# Mutating an antibody Fv against a bacterial DUF1902 domain-containing protein

The site on this DUF1902 domain-containing protein poses a problem of mixed chemistry. Its strands and loops interleave carboxylates with arginines, while a stretch of small residues and a leucine-bearing helix lie nearby. An antibody must accommodate both charges and the nonpolar surface at once. All structures and binding effects here are computed, not measured.

Target: MSAMQKPLLIRVEWDEEAAVWSADSDDIPGLATEASTVDDLTDKLKQMIPELLVLNGIHLAGDIAYEILIRRFDSISAHAA

Starting Fv: VH: QVQLQQSGPELVRPGASVKMSCKASGYTFTRHDMHWVKQRPGQALEWIGMIKPEDGETTLNQKFRGKATLNVDKSSNTAYMQLSSLTSEDSAVYYCARSRPFIKYWGQGTTLTVSS VL: DIQMTQSPASLSASVGETVTITCRASENIGYMLTWYQQKQGKSPQLLVYNAYMLKEGVPSRFSGSGSGTQFSLKINSLQPEDFGGYFCQHYLKKHYTFGGGTKLEVK

Computed backbone of the complex, before any changes:
Amino acid sequence: MSAMQKPLLIRVEWDEEAAVWSADSDDIPGLATEASTVDDLTDKLKQMIPELLVLNGIHLAGDIAYEILIRRFDSISAHAA
Amino acid sequence: QVQLQQSGPELVRPGASVKMSCKASGYTFTRHDMHWVKQRPGQALEWIGMIKPEDGETTLNQKFRGKATLNVDKSSNTAYMQLSSLTSEDSAVYYCARSRPFIKYWGQGTTLTVSS
Amino acid sequence: DIQMTQSPASLSASVGETVTITCRASENIGYMLTWYQQKQGKSPQLLVYNAYMLKEGVPSRFSGSGSGTQFSLKINSLQPEDFGGYFCQHYLKKHYTFGGGTKLEVK
Repeated sequence: MSAMQKPLLIRVEWDEEAAVWSADSDDIPGLATEASTVDDLTDKLKQMIPELLVLNGIHLAGDIAYEILIRRFDSISAHAA
Repeated sequence: QVQLQQSGPELVRPGASVKMSCKASGYTFTRHDMHWVKQRPGQALEWIGMIKPEDGETTLNQKFRGKATLNVDKSSNTAYMQLSSLTSEDSAVYYCARSRPFIKYWGQGTTLTVSS
Repeated sequence: DIQMTQSPASLSASVGETVTITCRASENIGYMLTWYQQKQGKSPQLLVYNAYMLKEGVPSRFSGSGSGTQFSLKINSLQPEDFGGYFCQHYLKKHYTFGGGTKLEVK
């Protein structure tokens, strides 16, 4: 029976100056990565999360649940061009 | 653009305290951690500690416990570091830097001179 | 605390040469290591994160490698603007220790 556990939270934010998506997590110490697309970012995260959990001595039973929260602020003109 | 604007140079006497500031702009202040780093002339960078602006939680390099105190003011997007019981060994450039979790952006530095 | 040992402390090279700078961690830090460049009188600038990931905009002549306890920064075909200071740093467990630095000087 899988243990009831809360998803590990991954925060993803757009870095306007670098034009990349940046990821980090309070639940996974040392998790840091960036990519130009969310798909590439997600591929990196899938590889990094298990390694970082082991390195931090975090043991989770069963499948590892994680949640990606993506935030991007933008604005649009109210005028017709 | 991300900008970390540090307070100006300080000239102080041994035994005094000093408080320097780092005003952040161009990003959501509470979403990133703020670091302080020491560099004496011609020497290596030395990590002092970090503070999480959202709740004020701090982590200090053990070498700086009792020496450095970190604070933030969320209403002004400003981080502060106070150094106490100053000696000539505290004369250095001090940087603030933003991370989560690696340091990516640095302030311009604040020069502290402790002279008798 | 995790200690970072960086070598060499000083390095002389000519434009066009290839150089390698190393860092050793006192315990396994995985790939949670950054490299910074610091030109004289300036703030440090990020070059590499996650041991091997080049920051956007950094020239491809820079490359990072390694994991665990042994790491390298390689600079192929040195350019005049590459001379200056280089530092490694780990970021495991919210402790941030810098290496002692390498001064890269023109021969």

Numbering is sequential along each chain. Binder residues are labelled heavy or light, and each candidate is compared with the parent, the best design up to that point.

## Heavy R100L/light Y31F

Heavy R100, in CDR-H3, forms a salt bridge with target D24 and lies against the like-charged target R11. Light Y31, in CDR-L1, rests on target M48 and E51. Predicted affinity is lower, and the candidate is dropped. It has no reliable pose. Losing the salt bridge is a plausible cause, although the missing tyrosine hydroxyl could also contribute.

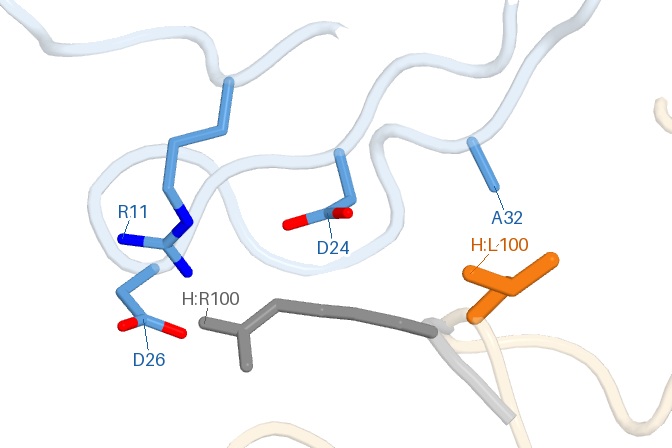
Heavy R100L near target R11, D24, D26 and A32, with the old side chain gray, the new one orange and target residues blue. The close-ups each come from a single predicted structure, whose polar contacts are dashed; some don't hold up in repeat predictions, and the text doesn't count them.

## Heavy R100S/light Y49N

Serine replaces the arginine paired with target D24, and asparagine replaces light Y49, a framework residue that lies against target E34 and hydrogen-bonds to its backbone. Computed binding goes down, so the parent stays. The complex cannot be modelled with confidence, but both side chains shrink, and either the lost charge or the lost ring may be responsible.

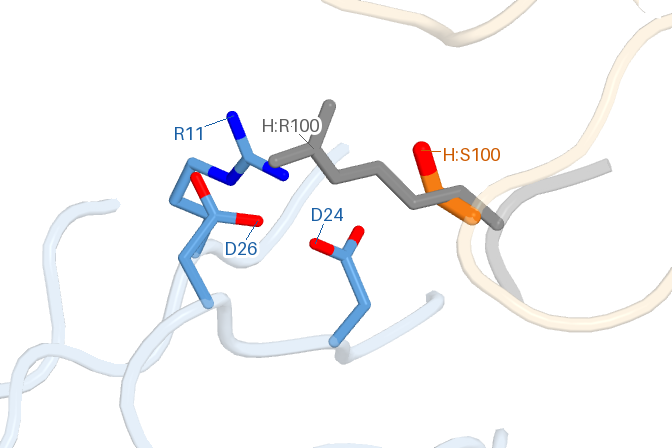
Heavy R100S beside target R11, D24 and D26.

## Heavy R31N

Heavy R31, in CDR-H1, makes a salt bridge with target E13 and a backbone hydrogen bond to target R11, while sitting near the positive charges of target R11 and R71. Predicted affinity is essentially unchanged, and the mutation is not kept. The pose is uncertain; a neutral residue may remove attraction and repulsion in similar measure.

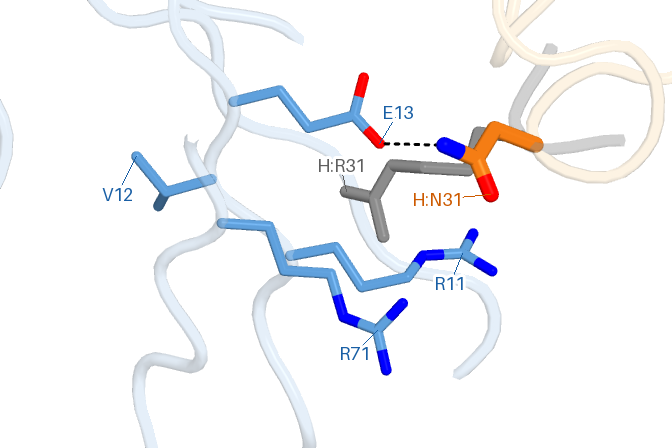
Heavy R31N with target R11, V12, E13 and R71.

## Heavy T28Y/light K93R

Heavy T28, in CDR-H1, grazes target R71, and light K93, in CDR-L3, only brushes target P29, L55 and N56. Computed binding holds level, leaving the parent in place. The tyrosine reaches target F73 and the arginine remains marginal, so the added aromatic contact brings no evident benefit in this pairing.

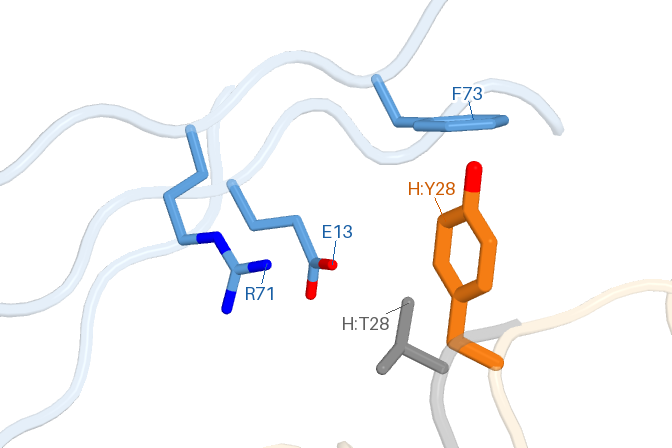
Heavy T28Y near target E13, R71 and F73.

## Heavy F102R/light Y31D

Heavy F102, in CDR-H3, lies on target A32, and light Y31 on target M48 and E51. Predicted affinity increases, and this candidate becomes the parent.

Heavy R102 keeps the contact with target A32, adds a hydrogen bond to its backbone and takes over the salt bridge to target E34 from heavy K104. Light D31 makes no lasting contact. Elsewhere, light K93 gains a backbone hydrogen bond to target N56, light K94 meets target P29, and light M53 leaves target K44. Arginine plausibly suits a spot offering both backbone and a carboxylate, but the two mutations' contributions cannot be separated.

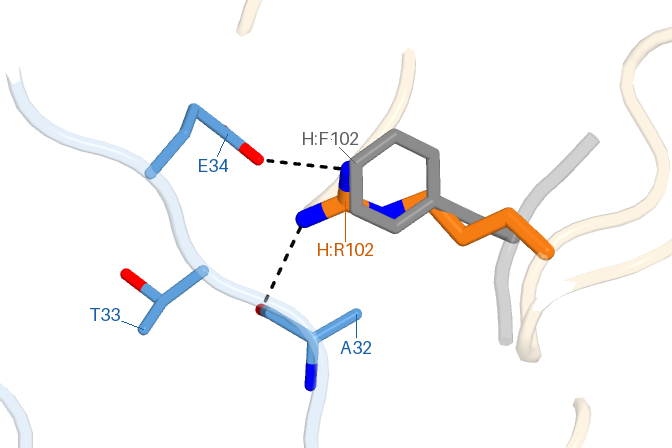
Heavy F102R alongside target A32, T33 and E34.

## Light K94Y

Light K94, in CDR-L3, sits against target P29. Predicted affinity stays about the same, and lysine is retained. The tyrosine preserves the proline contact and hydrogen-bonds to the backbone of target D26, while heavy R100 trades a salt bridge with target E13 for one with target D26. The position appears to tolerate either side chain.

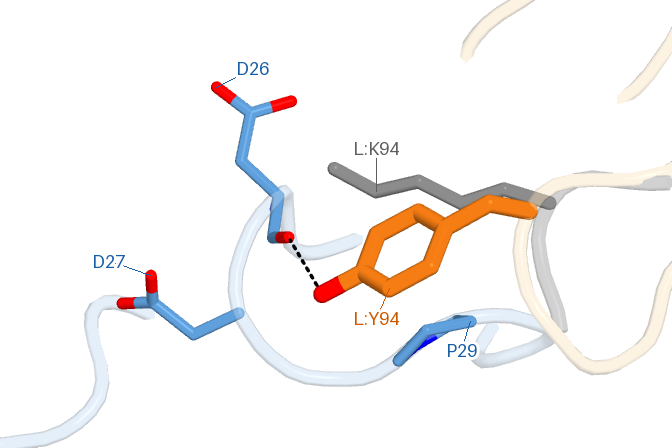
Light K94Y near target D26, D27 and P29.

## Light K93W

In the parent, light K93 touches target N56 and makes a backbone hydrogen bond to it. With tryptophan, computed binding goes down sharply, and the candidate is discarded. No dependable pose emerges. Since arginine was tolerated in an earlier pairing, the rigid indole may be too bulky beside the helix, or the positive charge may matter.

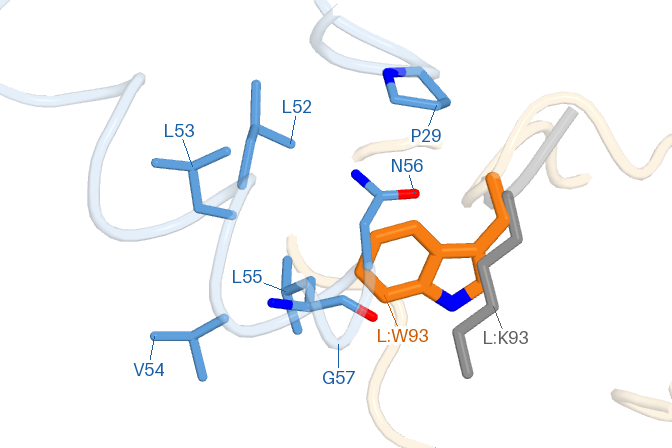
Light K93W laid onto the parent's pose, with target P29 and L52 through G57.

## Heavy R100P/light K94R

Heavy R100 now bridges target E13 and D24, and light K94 contacts target P29. Predicted affinity is much lower; neither mutation is kept. The binding mode is unresolved. Proline removes the charge and constrains the loop, making it the likelier cause, though the conservative light-chain mutation is not tested alone.

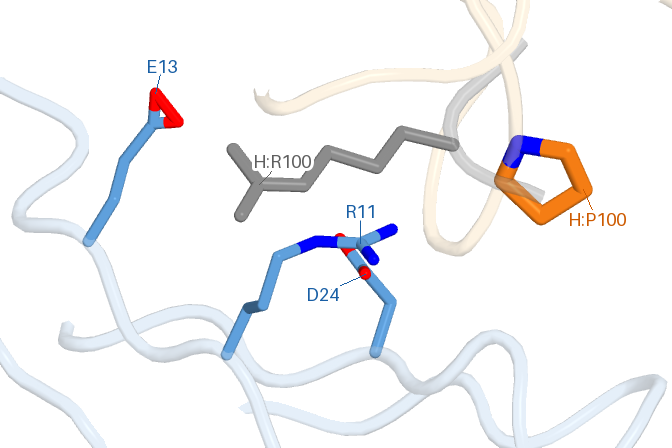
Heavy R100P with target R11, E13 and D24.

## Heavy P101F/light M32L

Heavy P101, in CDR-H3, fits against target G30, L31 and A32, while light M32, in CDR-L1, touches target G30 and L52. Predicted affinity decreases steeply, and the parent stands. No trustworthy pose is available. Phenylalanine may crowd the target loop or reshape CDR-H3, but an effect of the leucine cannot be excluded.

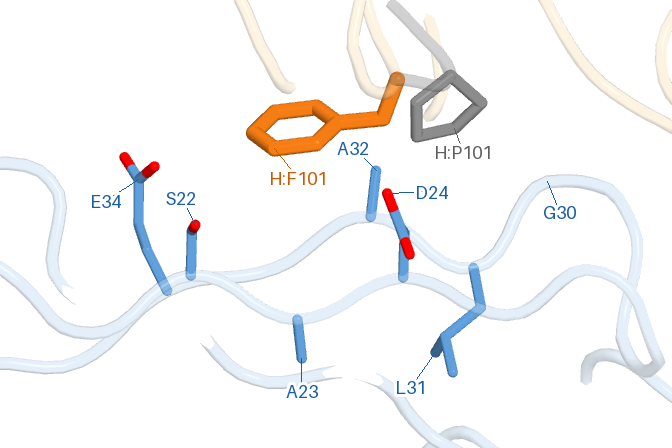
Heavy P101F among target S22, A23, D24, G30, L31, A32 and E34.

## Heavy R100D

This mutation reverses the charge that pairs with target E13 and D24 and lies near target R11. Computed binding goes down by a wide margin, so arginine stays. Although the pose is unreliable, this single mutation suggests that the nearby carboxylates outweigh any attraction an aspartate could find at target R11.

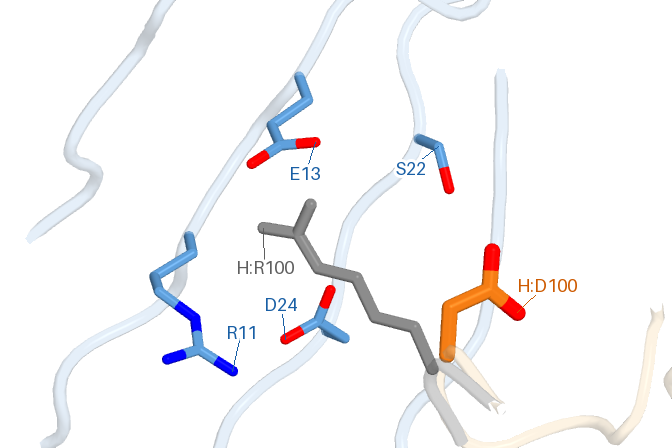
Heavy R100D near target R11, E13, S22 and D24.

## Heavy R100K/light Y91S

Lysine replaces the arginine bridging target E13 and D24, and serine replaces light Y91, a CDR-L3 residue resting on target G30. Predicted affinity is higher, and both mutations are carried forward.

Heavy K100 lies against target D24 and forms a salt bridge with target D26. Light S91 only skims target P29 and G30, and heavy P101 loses contact with target G30 and L31. Keeping a cation while removing bulk may let the loops settle differently, though neither mutation can be credited alone.

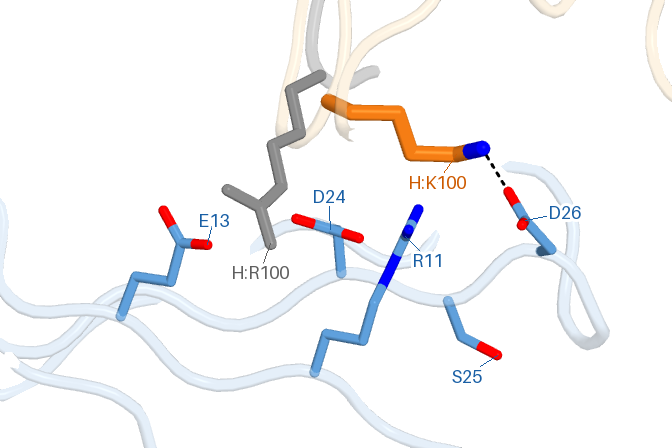
Heavy R100K with target R11, E13, D24, S25 and D26.

## Heavy D33Q/T58I

Heavy D33, in CDR-H1, sits near the like-charged target D26, whereas heavy T58, in CDR-H2, has no steady contact. Predicted affinity decreases markedly, and the candidate is set aside.

The glutamine just reaches target D26, and the isoleucine stays clear of the target. Heavy K100 gains a salt bridge with target D24, and heavy E54 gains one with target R11 while approaching target D26. The repulsion may simply have moved, but the contacts do not explain so large a loss.

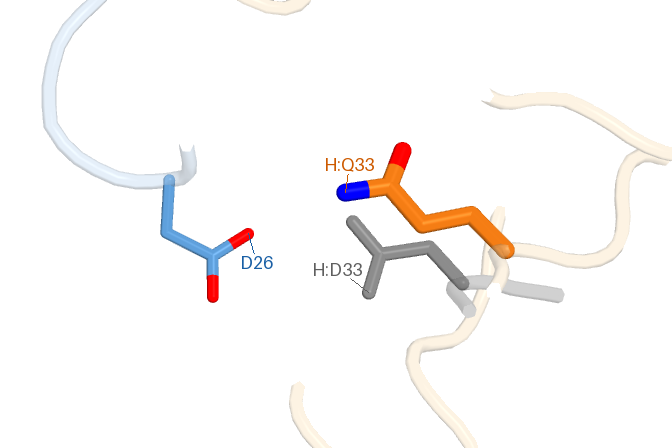
Heavy D33Q next to target D26.

## Heavy R31T/light L92V

Heavy R31 pairs with target E13 and lies against target R71; light L92, in CDR-L3, contacts target L55. The candidate's predicted affinity is far lower, and it is not retained. Its pose is uncertain. Because heavy R31N made little difference on an earlier parent, suspicion falls on the shortened leucine or on threonine's branched shape, more than on lost charge alone.

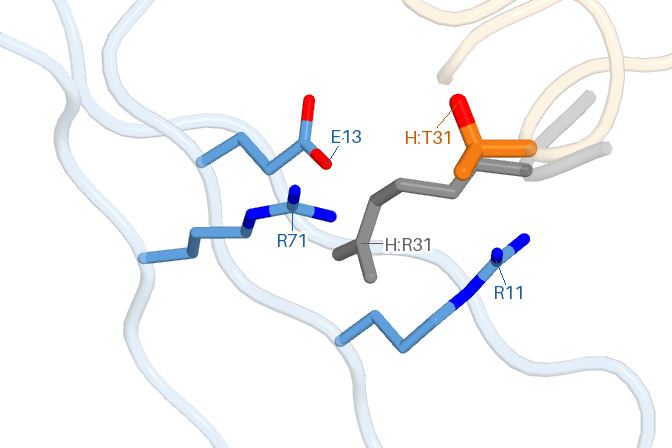
Heavy R31T near target R11, E13 and R71.

## Light M32V

In this parent, light M32 reaches target L52 on the helix. Computed binding goes up, making the candidate the new parent. Valine rests on target G30 instead, and light S91 gains a backbone-to-backbone hydrogen bond with that glycine. Heavy K100 is no longer close to target R11, while heavy K104 loses its salt bridge with target D15. The shorter side chain probably lets the light chain sit closer to the target loop.

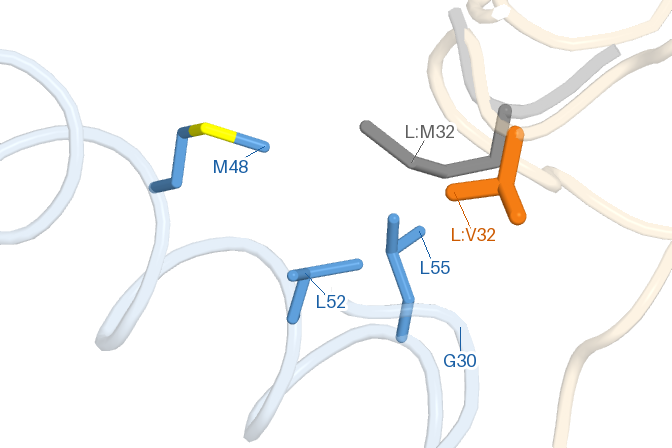
Light M32V with target G30, M48, L52 and L55.

## Heavy R31H/R102Y

Heavy R31 contacts target R11 and R71 and pairs with target E13. Heavy R102 bonds to the backbone of target A32 and pairs with target E34. Predicted affinity decreases, so both arginines remain.

The histidine hydrogen-bonds to target E13 and R71, but the tyrosine merely lies on target A32. Light S91 loses its bond to target G30, and new polar contacts from heavy H32, K100 and K104 apparently do not compensate. The result fits a preference for arginine over an aromatic ring at heavy 102, without isolating it.

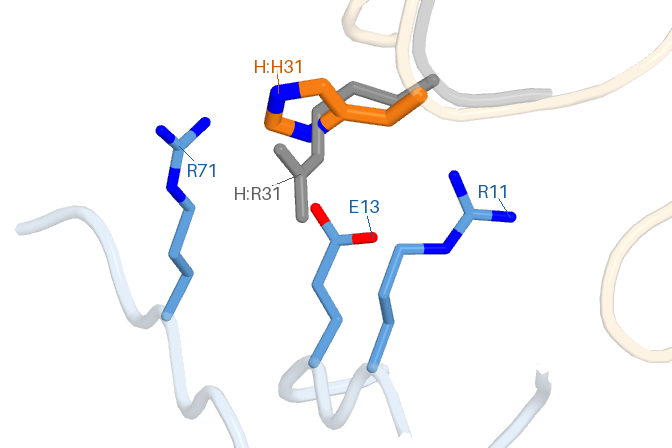
Heavy R31H beside target R11, E13 and R71.

## Heavy K100T/K104R

Heavy K100 touches target D24 and pairs with target D26, and heavy K104, also in CDR-H3, pairs with target E17. Predicted affinity is much lower, and the parent is kept. Threonine still touches target D24 but forms no salt bridge, while the arginine engages both target D15 and E17. The likely cost is the lost charge at heavy 100, which the extra salt bridge does not offset.

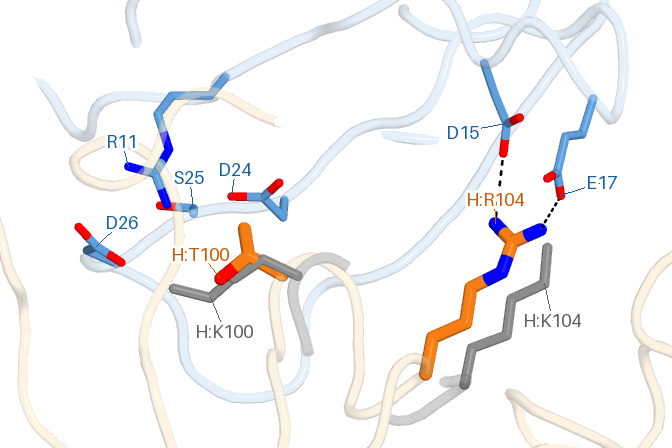
Heavy K100T/K104R with target R11, D15, E17, D24, S25 and D26.

## The resulting design

The best design carries heavy R100K/F102R and light Y31D/M32V/Y91S. Its predicted affinity is far higher than that of the starting Fv, and its interface is modelled with moderate confidence.

Sequence: VH: QVQLQQSGPELVRPGASVKMSCKASGYTFTRHDMHWVKQRPGQALEWIGMIKPEDGETTLNQKFRGKATLNVDKSSNTAYMQLSSLTSEDSAVYYCARSKPRIKYWGQGTTLTVSS VL: DIQMTQSPASLSASVGETVTITCRASENIGDVLTWYQQKQGKSPQLLVYNAYMLKEGVPSRFSGSGSGTQFSLKINSLQPEDFGGYFCQHSLKKHYTFGGGTKLEVK

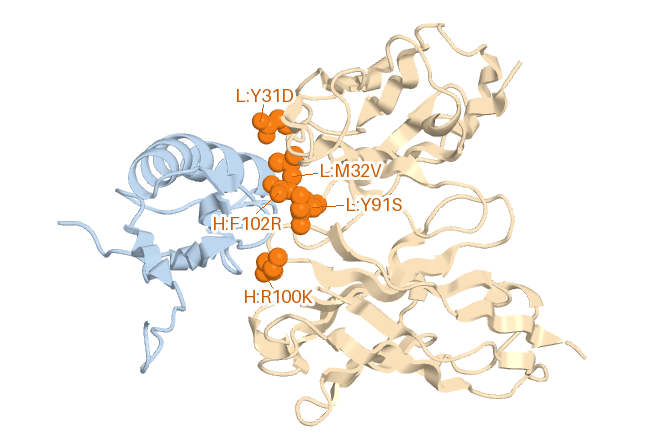
The whole complex, with the target pale blue, the binder pale orange and side chains that differ from the start as orange spheres.

## What this target wants from a binder

The predictions favor a cationic CDR-H3 facing the target's carboxylates. Heavy 100 gives the clearest signal: every candidate without lysine or arginine there has lower predicted affinity. Arginine at heavy 102 appears to suit target E34 and the backbone of target A32. Heavy K52, K104 and R31 add salt bridges to target D26, E17 and E13, respectively, although the charge at heavy 31 may be dispensable.

Around target G30 and A32, the predictions favor compact residues: valine at light 32 and, on evidence from paired mutations, serine at light 91 and proline at heavy 101. Light Y49 on target E34, light L92 on target L55 and light K93 on target N56 also support the modelled interface.

The predictions argue against an acidic or neutral residue at heavy 100, tryptophan at light 93 and the heavy D33Q/T58I pair. Extra aromatic contacts at the periphery bring no computed gain, and removing an apparent charge clash does not guarantee one.